The starting design was a nanobody that sat across a helix of the addiction module toxin RelE from Bacteroidota, with its CDR3 loop reaching over to a neighbouring strand.

Target sequence: MNYKIKVYRHFEKEVKKLSKRYKSLKQDLTILAAELMQNPDMGTDLGNGLHKVRMSIASKGKGKRSGARVITLIATLSKEEKEIGLHFIYDKSERENITDKELQAVLKDNGII

Starting design: EVQVVESGGGLVQPGGSLRLSCAASGFSNYIWAQNGAWYRQAPGNQHERVAIIQYGREINYPDSVKGRFTISRDNAKNTGYLQMNSLKSEDTAVYYCARGMYEKNWQELNAYWGQGTQVTVSS

Computed backbone of the complex, before any changes:
């Protein structure tokens, strides 16, 4: 089974916003990518192939346990290939959770639904 | 073509030392992929992260290897290192390095793992 990671439009938009505050963020995402490739199902199972994955933000500084949360979606592309879609990211310090309504809006914006 | 190759593994006695290398090639504009991590996997276990260097400076180790393992890198050679001292039998595993990379103008995020290098600690 081969996995590839795709960056969706809404995720890219949020990364651009957060990168203005957290200069390490794009590098932190490369570590998450390596770990997702070895454990595509990591994080909290939200159902329907969705997961909520915790990640650290190195430049966020000492004393903040919460980093970011990333919403991933595993989709089957063929018999031999699956996609790990990066759909949304948020700063845990700015919000506690994503609602089902918000998640549906993000997936619609990314062309999933 | 992007490649990551681990080397430096072998058979050592308890208390011995090994230095692993992680050579990466084919990375273009890799400044954002300066983070590096080392993992190990023993048979029947999941990958365990044993060292990480983030944002070029922040280094972390799990308690199981803290004080014994040291991660470093040489960005000019695009090579990472893991110095392993005071090796114990429980350190026996295949060791991997991993690197992430953005491709196609940010549209893709890929991760590259090597084939691994075997470390065996045995009396």
């Amino acid at each position: 089974m081969n996995y590839k990671i795709k960056v969706y439009r809404h995720f890219e938009k949020e990364v651009k916003k957060l990168s203005k505050r957290y200069k390490s963020l794009k590098q932190d995402l490369t570590i998450l990518a390596a770990e997702l490739m070895q454990n595509p199902d990591m994080g909290t199972d939200l159902g329907n192939g969705l997961h909520k994955v915790r990640m650290s933000i190195a430049s966020k500084g000492k004393g903040k346990r919460s980093g970011a949360r990333v919403i991933t979606l595993i989709a089957t592309l063929s018999k031999e290939e699956k996609e790990i879609g990066l759909h949304f990211i948020y700063d845990k310090s700015e919000r506690e959770n994503i609602t089902d309504k918000e998640l549906q809006a993000v997936l619609k914006d990314n062309g999933i639904i | 073509e992007v490649q990551v190759v681990e080397s430096g593994g072998g058979l050592v006695q308890p208390g011995g030392s090994l230095r692993l290398s992680c050579a990466a090639s084919g990375f273009s504009n890799y400044i954002w992929a300066q983070n590096g991590a080392w993992y190990r996997q023993a048979p029947g276990n999941q990958h365990e992260r044993v060292a990480i260097i983030q944002y070029g400076r922040e280094i972390n180790y799990p308690d199981s290897v803290k004080g014994r393992f040291t991660i470093s890198r040489d960005n000019a050679k695009n090579t990472g290192y893991l110095q392993m001292n005071s090796l114990k039998s429980e350190d026996t595993a295949v060791y991997y390095c991993a690197r992430g990379m953005y491709e196609k103008n940010w549209q893709e995020l890929n991760a590259y793992w090597g084939q691994g290098t075997q470390v065996t600690v045995s009396s």

Residues are numbered sequentially along each chain, without an antibody scheme. In the binder's CDR1, W32 and N35 met target Q27, while CDR2 touched target K23, S24, I31 and A58. In CDR3, Y102 lay against target K26 and T30, and W106, L109 and A111 covered a largely nonpolar surface including target I5, V7, V15, A33 and A34. From the framework, Y39 and R49 engaged target E35, and W113 rested on target A34 and Q38. All structures and outcomes here were predicted by computer, and none was tested experimentally.

The first step changed the binder by Y55E and A111W, and the variant underperformed the starting design in silico. Y55 had rested against target K23 and S24, and A111 against target A34 and M37. The variant could not be placed reliably, so its contacts are unknown. Tryptophan may have been too large for an alanine's space, but losing the tyrosine ring could also have mattered.

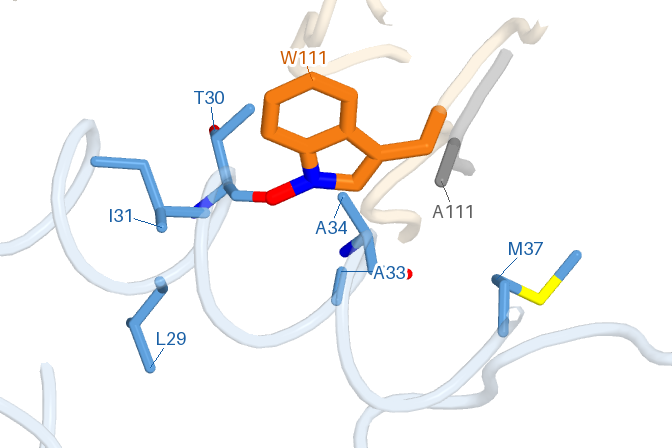
A111W near target A33, A34 and M37, with the old side chain in gray, the new one in orange and target residues in blue. The close-ups each come from a single predicted structure, whose polar contacts are dashed; the text follows the consensus of the predictions, so the two can differ.

With I31N and L109F in the binder, predicted affinity decreased relative to the start. Binder I31 had only grazed target Q27, whereas L109 had fitted against target I5 and A33, between strand and helix. No dependable arrangement emerged for the variant. A rigid ring may suit that space less well than leucine, although the two changes were not separated.

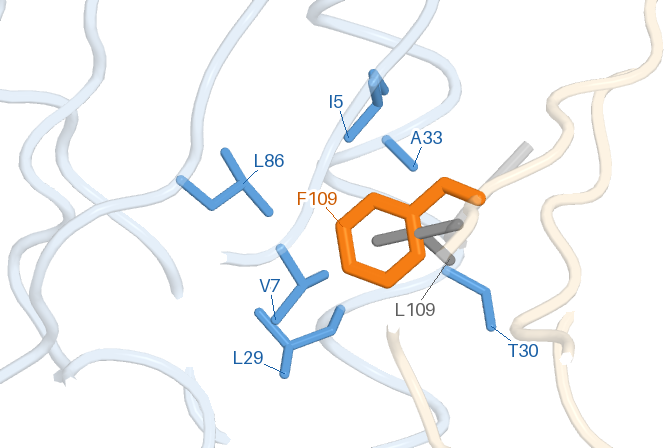
L109F among target I5, V7, L29, A33 and L86.

The combination of G36I, I52V and E58H was inferior to the start by the score. Binder I52 had leaned on target I31, with G36 brushing the same residue and E58 brushing target A58. The new binding position was uncertain. Adding bulk at the glycine while trimming the isoleucine may have upset the fit around target I31.

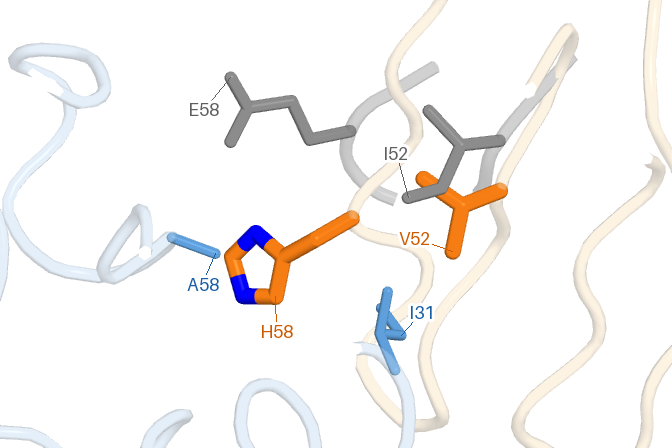
E58H and I52V with target I31 and A58.

Next came Q54L and W106F, which outperformed the start in silico by a wide margin and became the running best. Q54 had lain against target A58, but leucine settled on target Q27 and I31, and the backbones of binder Y55 and G56 gained hydrogen bonds to Q27. A nonpolar side chain plausibly seated CDR2 better on the helix, despite some lost contacts nearby. F106 only skimmed target V7, where tryptophan had covered V7, V15 and K26, so its contacts offered no explanation for the gain.

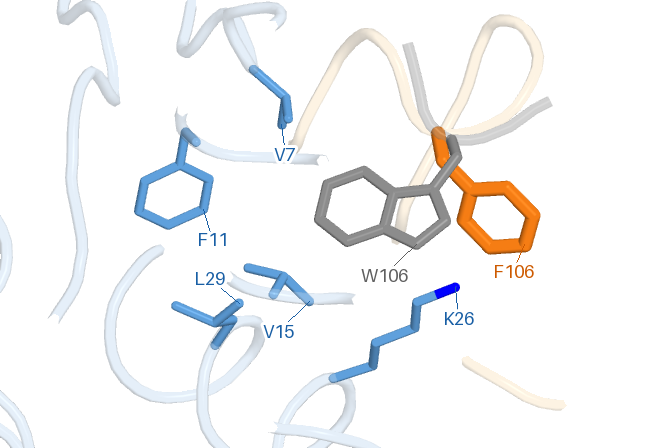
W106F beside target V7, F11, V15, K26 and L29.

When N35T and L54Q were applied to this running best, predicted affinity decreased sharply. Threonine touched target I31 but gave up asparagine's contact with target Q27 and its hydrogen bond to T30. The restored glutamine returned to target A58, and the CDR2 backbone bonds to Q27 disappeared. That reversal supports a role for leucine in seating the loop, though N35T may share responsibility.

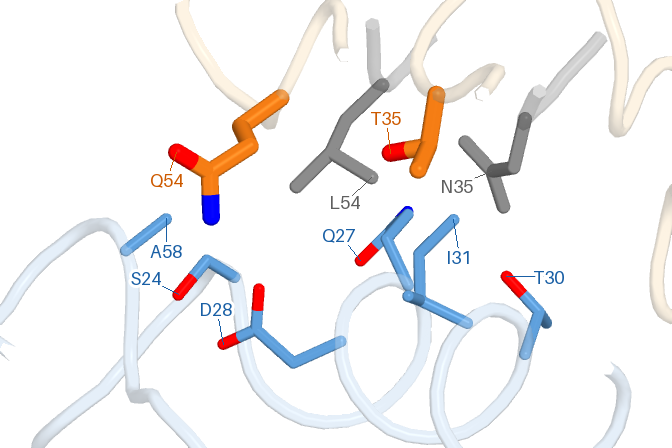
L54Q and N35T with target Q27, T30, I31 and A58.

Y55L, Y102A and A111Q together were predicted to be strongly deleterious. Y55 had lain on target Q27, Y102 on target K26 and T30, and A111 on target A33, A34 and M37. The variant had no trustworthy placement, perhaps because it shed two aromatic surfaces while putting a longer, polar side chain against a nonpolar patch.

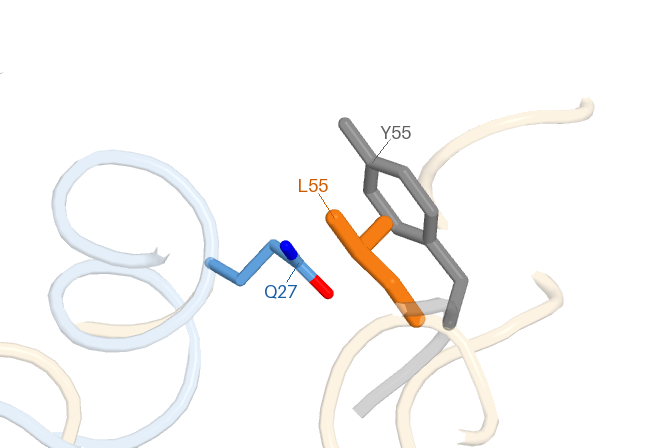
Y55L beside target Q27, with the variant laid onto the earlier design's pose.

A step with Y55S, Q107R and L109I was far inferior to the running best by the score. Binder Q107 and L109 had made backbone-to-backbone hydrogen bonds with target V7 and I5, as adjacent strands do. Now the binder shifted: I109 met target A75 and I112, R107 grazed target T76 and L77, and S55 kept no consistent contact. Isoleucine branches closer to the backbone than leucine and may have fitted the original site poorly.

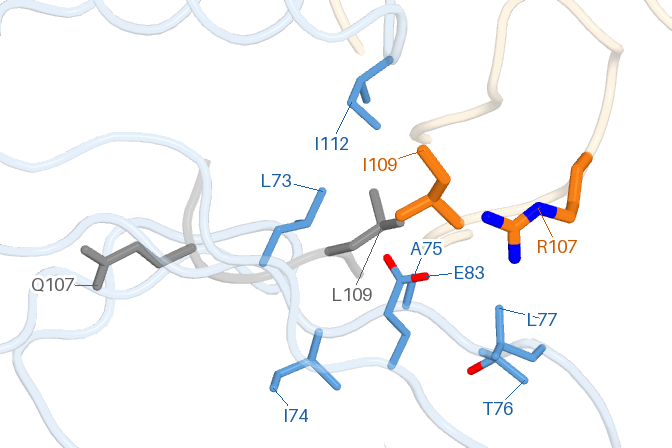
L109I and Q107R near target A75, T76, L77 and I112, with the old binder laid onto the new pose.

N35D with E108Q greatly underperformed in silico. N35 had touched target Q27 and hydrogen-bonded to T30, while E108 had hardly reached target I5. The variant's position was unresolved. Aspartate keeps asparagine's shape but adds a charge and lacks its hydrogen bond donor, which could be costly against the helix.

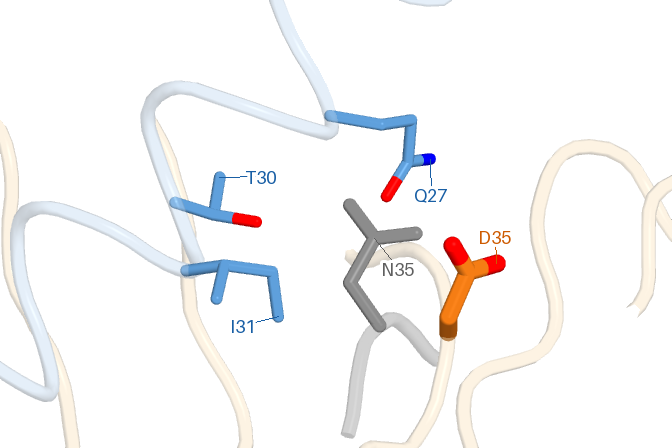
N35D next to target Q27, T30 and I31.

Predicted affinity also decreased steeply with N35V and Q107V, and no reliable complex emerged. Valine's side chain cannot reproduce the hydrogen bond from N35 to target T30. Q107 had bonded to target V7 through its backbone, which valine could in principle still do, so the old contacts point more readily to position 35.

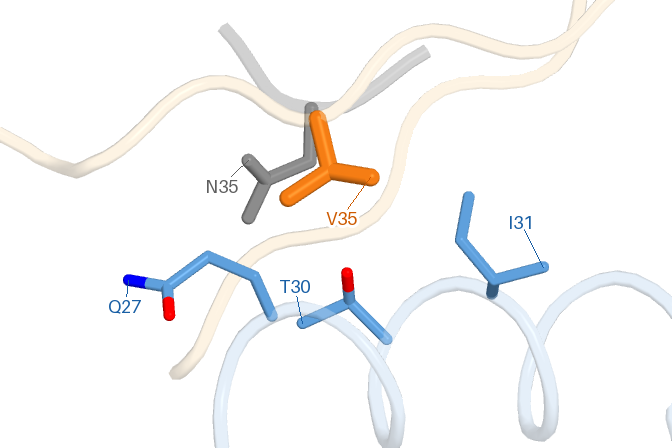
N35V facing target Q27, T30 and I31.

The changes N35A, E58T and Q107R were predicted to be deleterious as a set. Alanine made only faint contact with target Q27 and T30, and threonine loosened the contact with target A58. R107 preserved the backbone bond to target V7, but binder G56 lost its bond to target Q27. The cost therefore seemed to lie around CDR1 and CDR2.

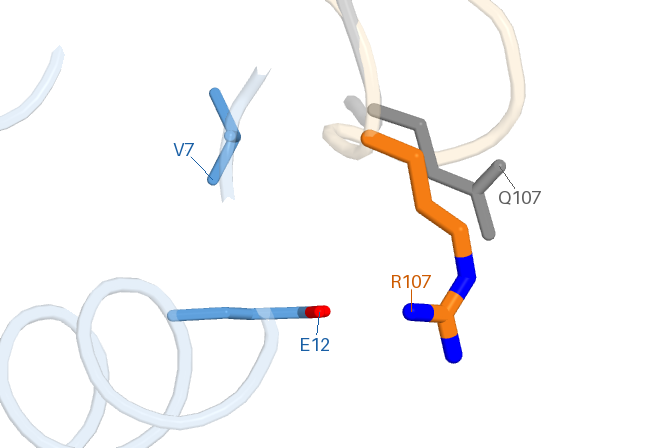
Q107R with target V7 and E12.

L54N and G100E gave a design that was much inferior by the score. L54 had covered target Q27 and I31, and G100 had lain just within reach of target T30. The variant could not be positioned with confidence. Asparagine offers less nonpolar surface than leucine, and glutamate may have crowded a gap that glycine left open.

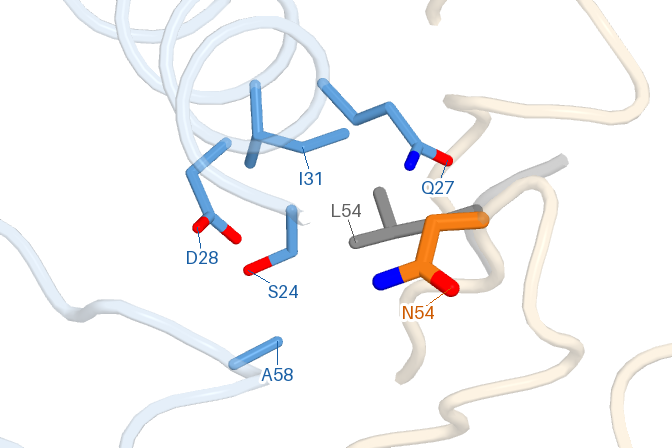
L54N near target Q27, I31 and A58, with the variant laid onto the earlier design's pose.

With G56D and N110Y, predicted affinity increased, and both joined L54 and F106 in the running best. Neither new residue held a stable target contact, although G56 had bonded to target Q27 and N110 had grazed target A33. Elsewhere, binder I52 regained target I31 and F106 reached target V15 and L29, while W32 lost its contacts and Y102 its hydrogen bond to target K26. The benefit may have come indirectly through loop shape, as the contacts do not clearly explain it.

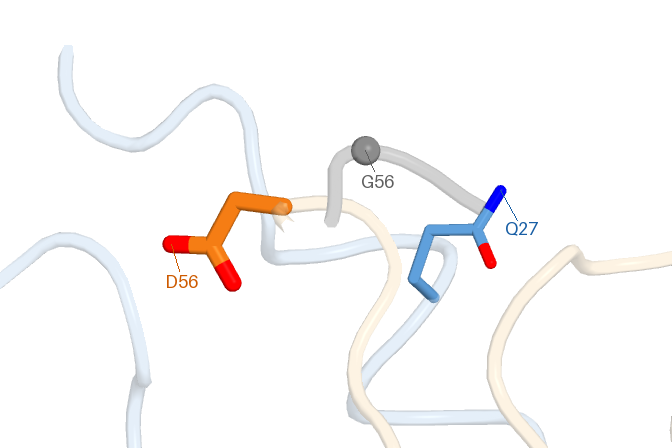
G56D beside target Q27.

On this new background, E108W and L109W heavily underperformed in silico. L109 had nestled among target I5, L29, T30 and A33, while E108 had only brushed target V7. No convincing placement was found. As with phenylalanine earlier, an aromatic ring at position 109 may have exceeded the available room.

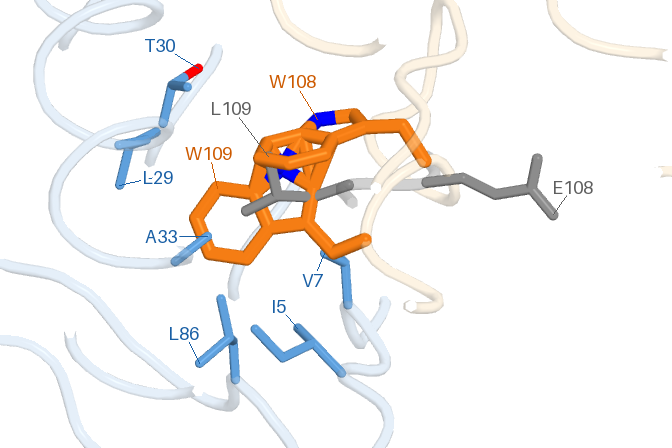
L109W and E108W among target I5, V7, L29, T30 and A33.

Y55L, Q107K and L109I were jointly predicted to be highly deleterious. L55 retained contact with target S24 and Q27, even adding a backbone bond, and K107 stayed against target E12. The clearest loss was at position 109, where isoleucine touched target V7 in place of I5, L29, T30 and A33. Since leucine and isoleucine are isomers, this suggests that the site is sensitive to shape as well as size.

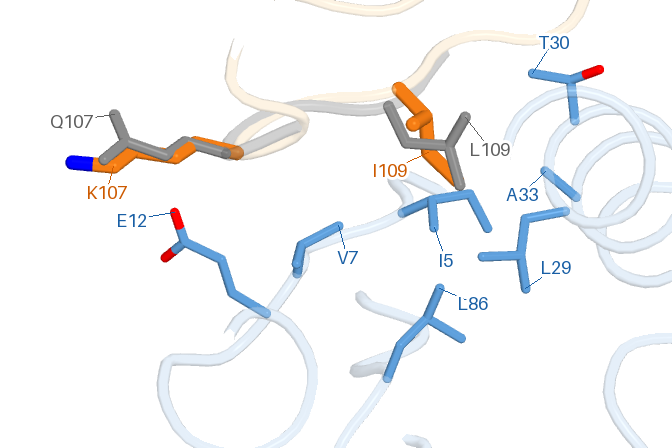
L109I and Q107K with target I5, V7, E12, L29 and A33.

After N35R and Y102V, predicted affinity decreased greatly. N35 had been hydrogen-bonded to target Q27 and lay against target I31, while Y102 spanned target K26 and T30. The variant's placement was doubtful. Arginine may have been too long for the first site, and valine too short for the second.

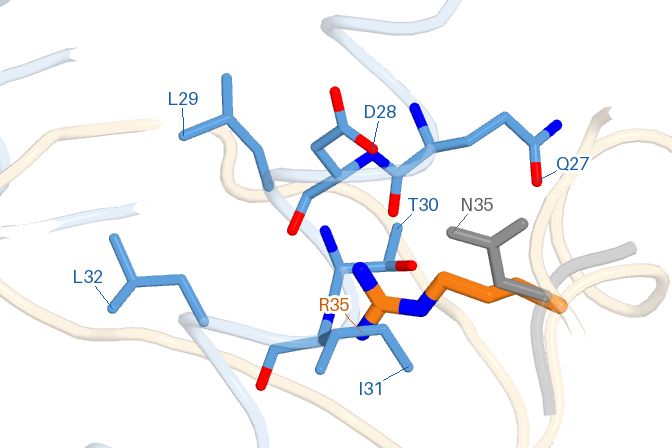
N35R near target Q27, T30 and I31, with the variant laid onto the earlier design's pose.

The pairing of N35A with G100T was far inferior by the score and yielded no dependable structure for the complex. Alanine removed the amide that had engaged target Q27, and threonine added a branched side chain close to target T30. An earlier variant carrying N35A had stayed in place, which hints that filling the glycine's space added to the cost, though the backgrounds differed.

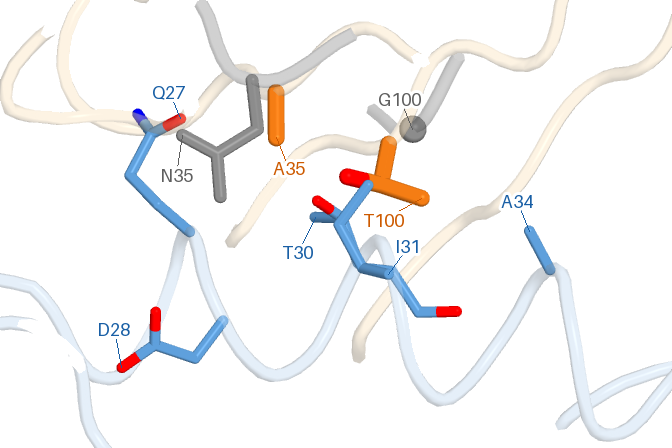
N35A and G100T near target Q27, T30, I31 and A34, with the variant laid onto the earlier design's pose.

The binder changes W32E, A33Y and Q107R outperformed the running best in silico and were carried forward. Q107 had simply rested against target E12, whereas arginine formed a salt bridge with it and a backbone hydrogen bond with target V7. Binder position 32 had no lasting contact before or after, and position 33 lost its contact with target T30. The charge pair is an attractive explanation, but Q107R was never tried alone and had appeared in two unsuccessful combinations, neither of which showed that salt bridge.

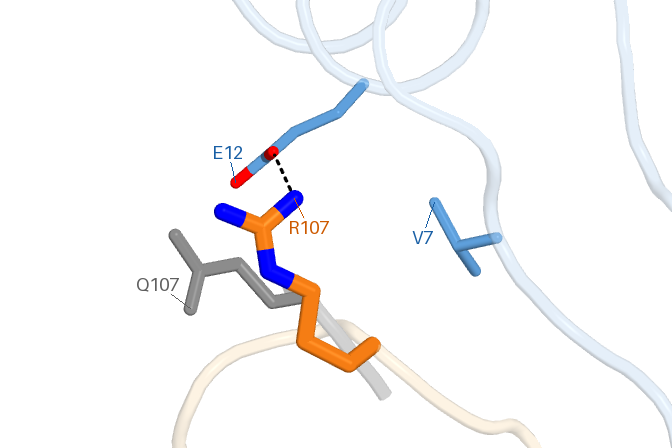
Q107R alongside target V7 and E12.

Y30K with Y102G was predicted to be severely deleterious. Binder Y30 had made no persistent target contact, but Y102 had lain across target K26 and T30. The variant could not be located reliably on the target. Glycine removes the whole side chain and makes a loop more flexible, so position 102 is the likelier source of the loss.

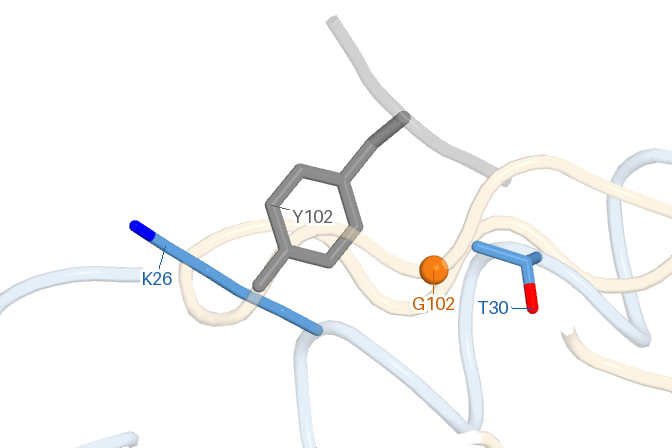
Y102G beside target K26 and T30, with the variant laid onto the earlier design's pose.

The best design overall carried W32E, A33Y, Q54L, G56D, W106F, Q107R and N110Y. It was far superior to the start by the score, and its interface was predicted with confidence.

Final design: EVQVVESGGGLVQPGGSLRLSCAASGFSNYIEYQNGAWYRQAPGNQHERVAIILYDREINYPDSVKGRFTISRDNAKNTGYLQMNSLKSEDTAVYYCARGMYEKNFRELYAYWGQGTQVTVSS

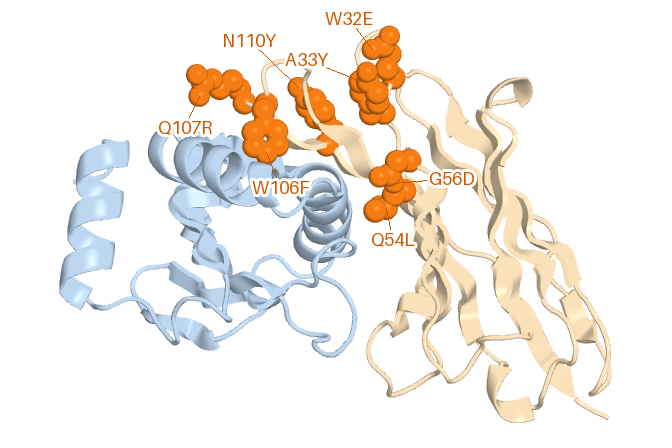
The whole final complex, with the target in pale blue, the binder in pale orange and side chains that differ from the start as orange spheres.

The predictions favor a binder that holds both the target's helix and the adjacent strand, although changes always came in groups and each single-position preference is an inference. At the strand, they favor leucine at binder position 109, pairing its backbone with target I5 and filling the space among target I5, V7, L29, A33 and L86. Beside it, F106 supplies an aromatic surface for target V7, V15 and K26, and R107 combines a backbone bond to target V7 with a positive charge for E12.

Along the helix, the favored binder has a small neutral amide at 35 for target Q27 and T30, nonpolar side chains at 52 and 54 over target I31, a CDR2 backbone that bonds to target Q27, and tyrosines at 55 and 102. Framework Y39 and R49 on target E35, and W113 on target A34 and Q38, complete the interface but were never varied. The predictions argue against replacing N35, putting aromatic or beta-branched residues at 109, making 54 polar, removing the rings at 55 and 102, or enlarging G100 and A111.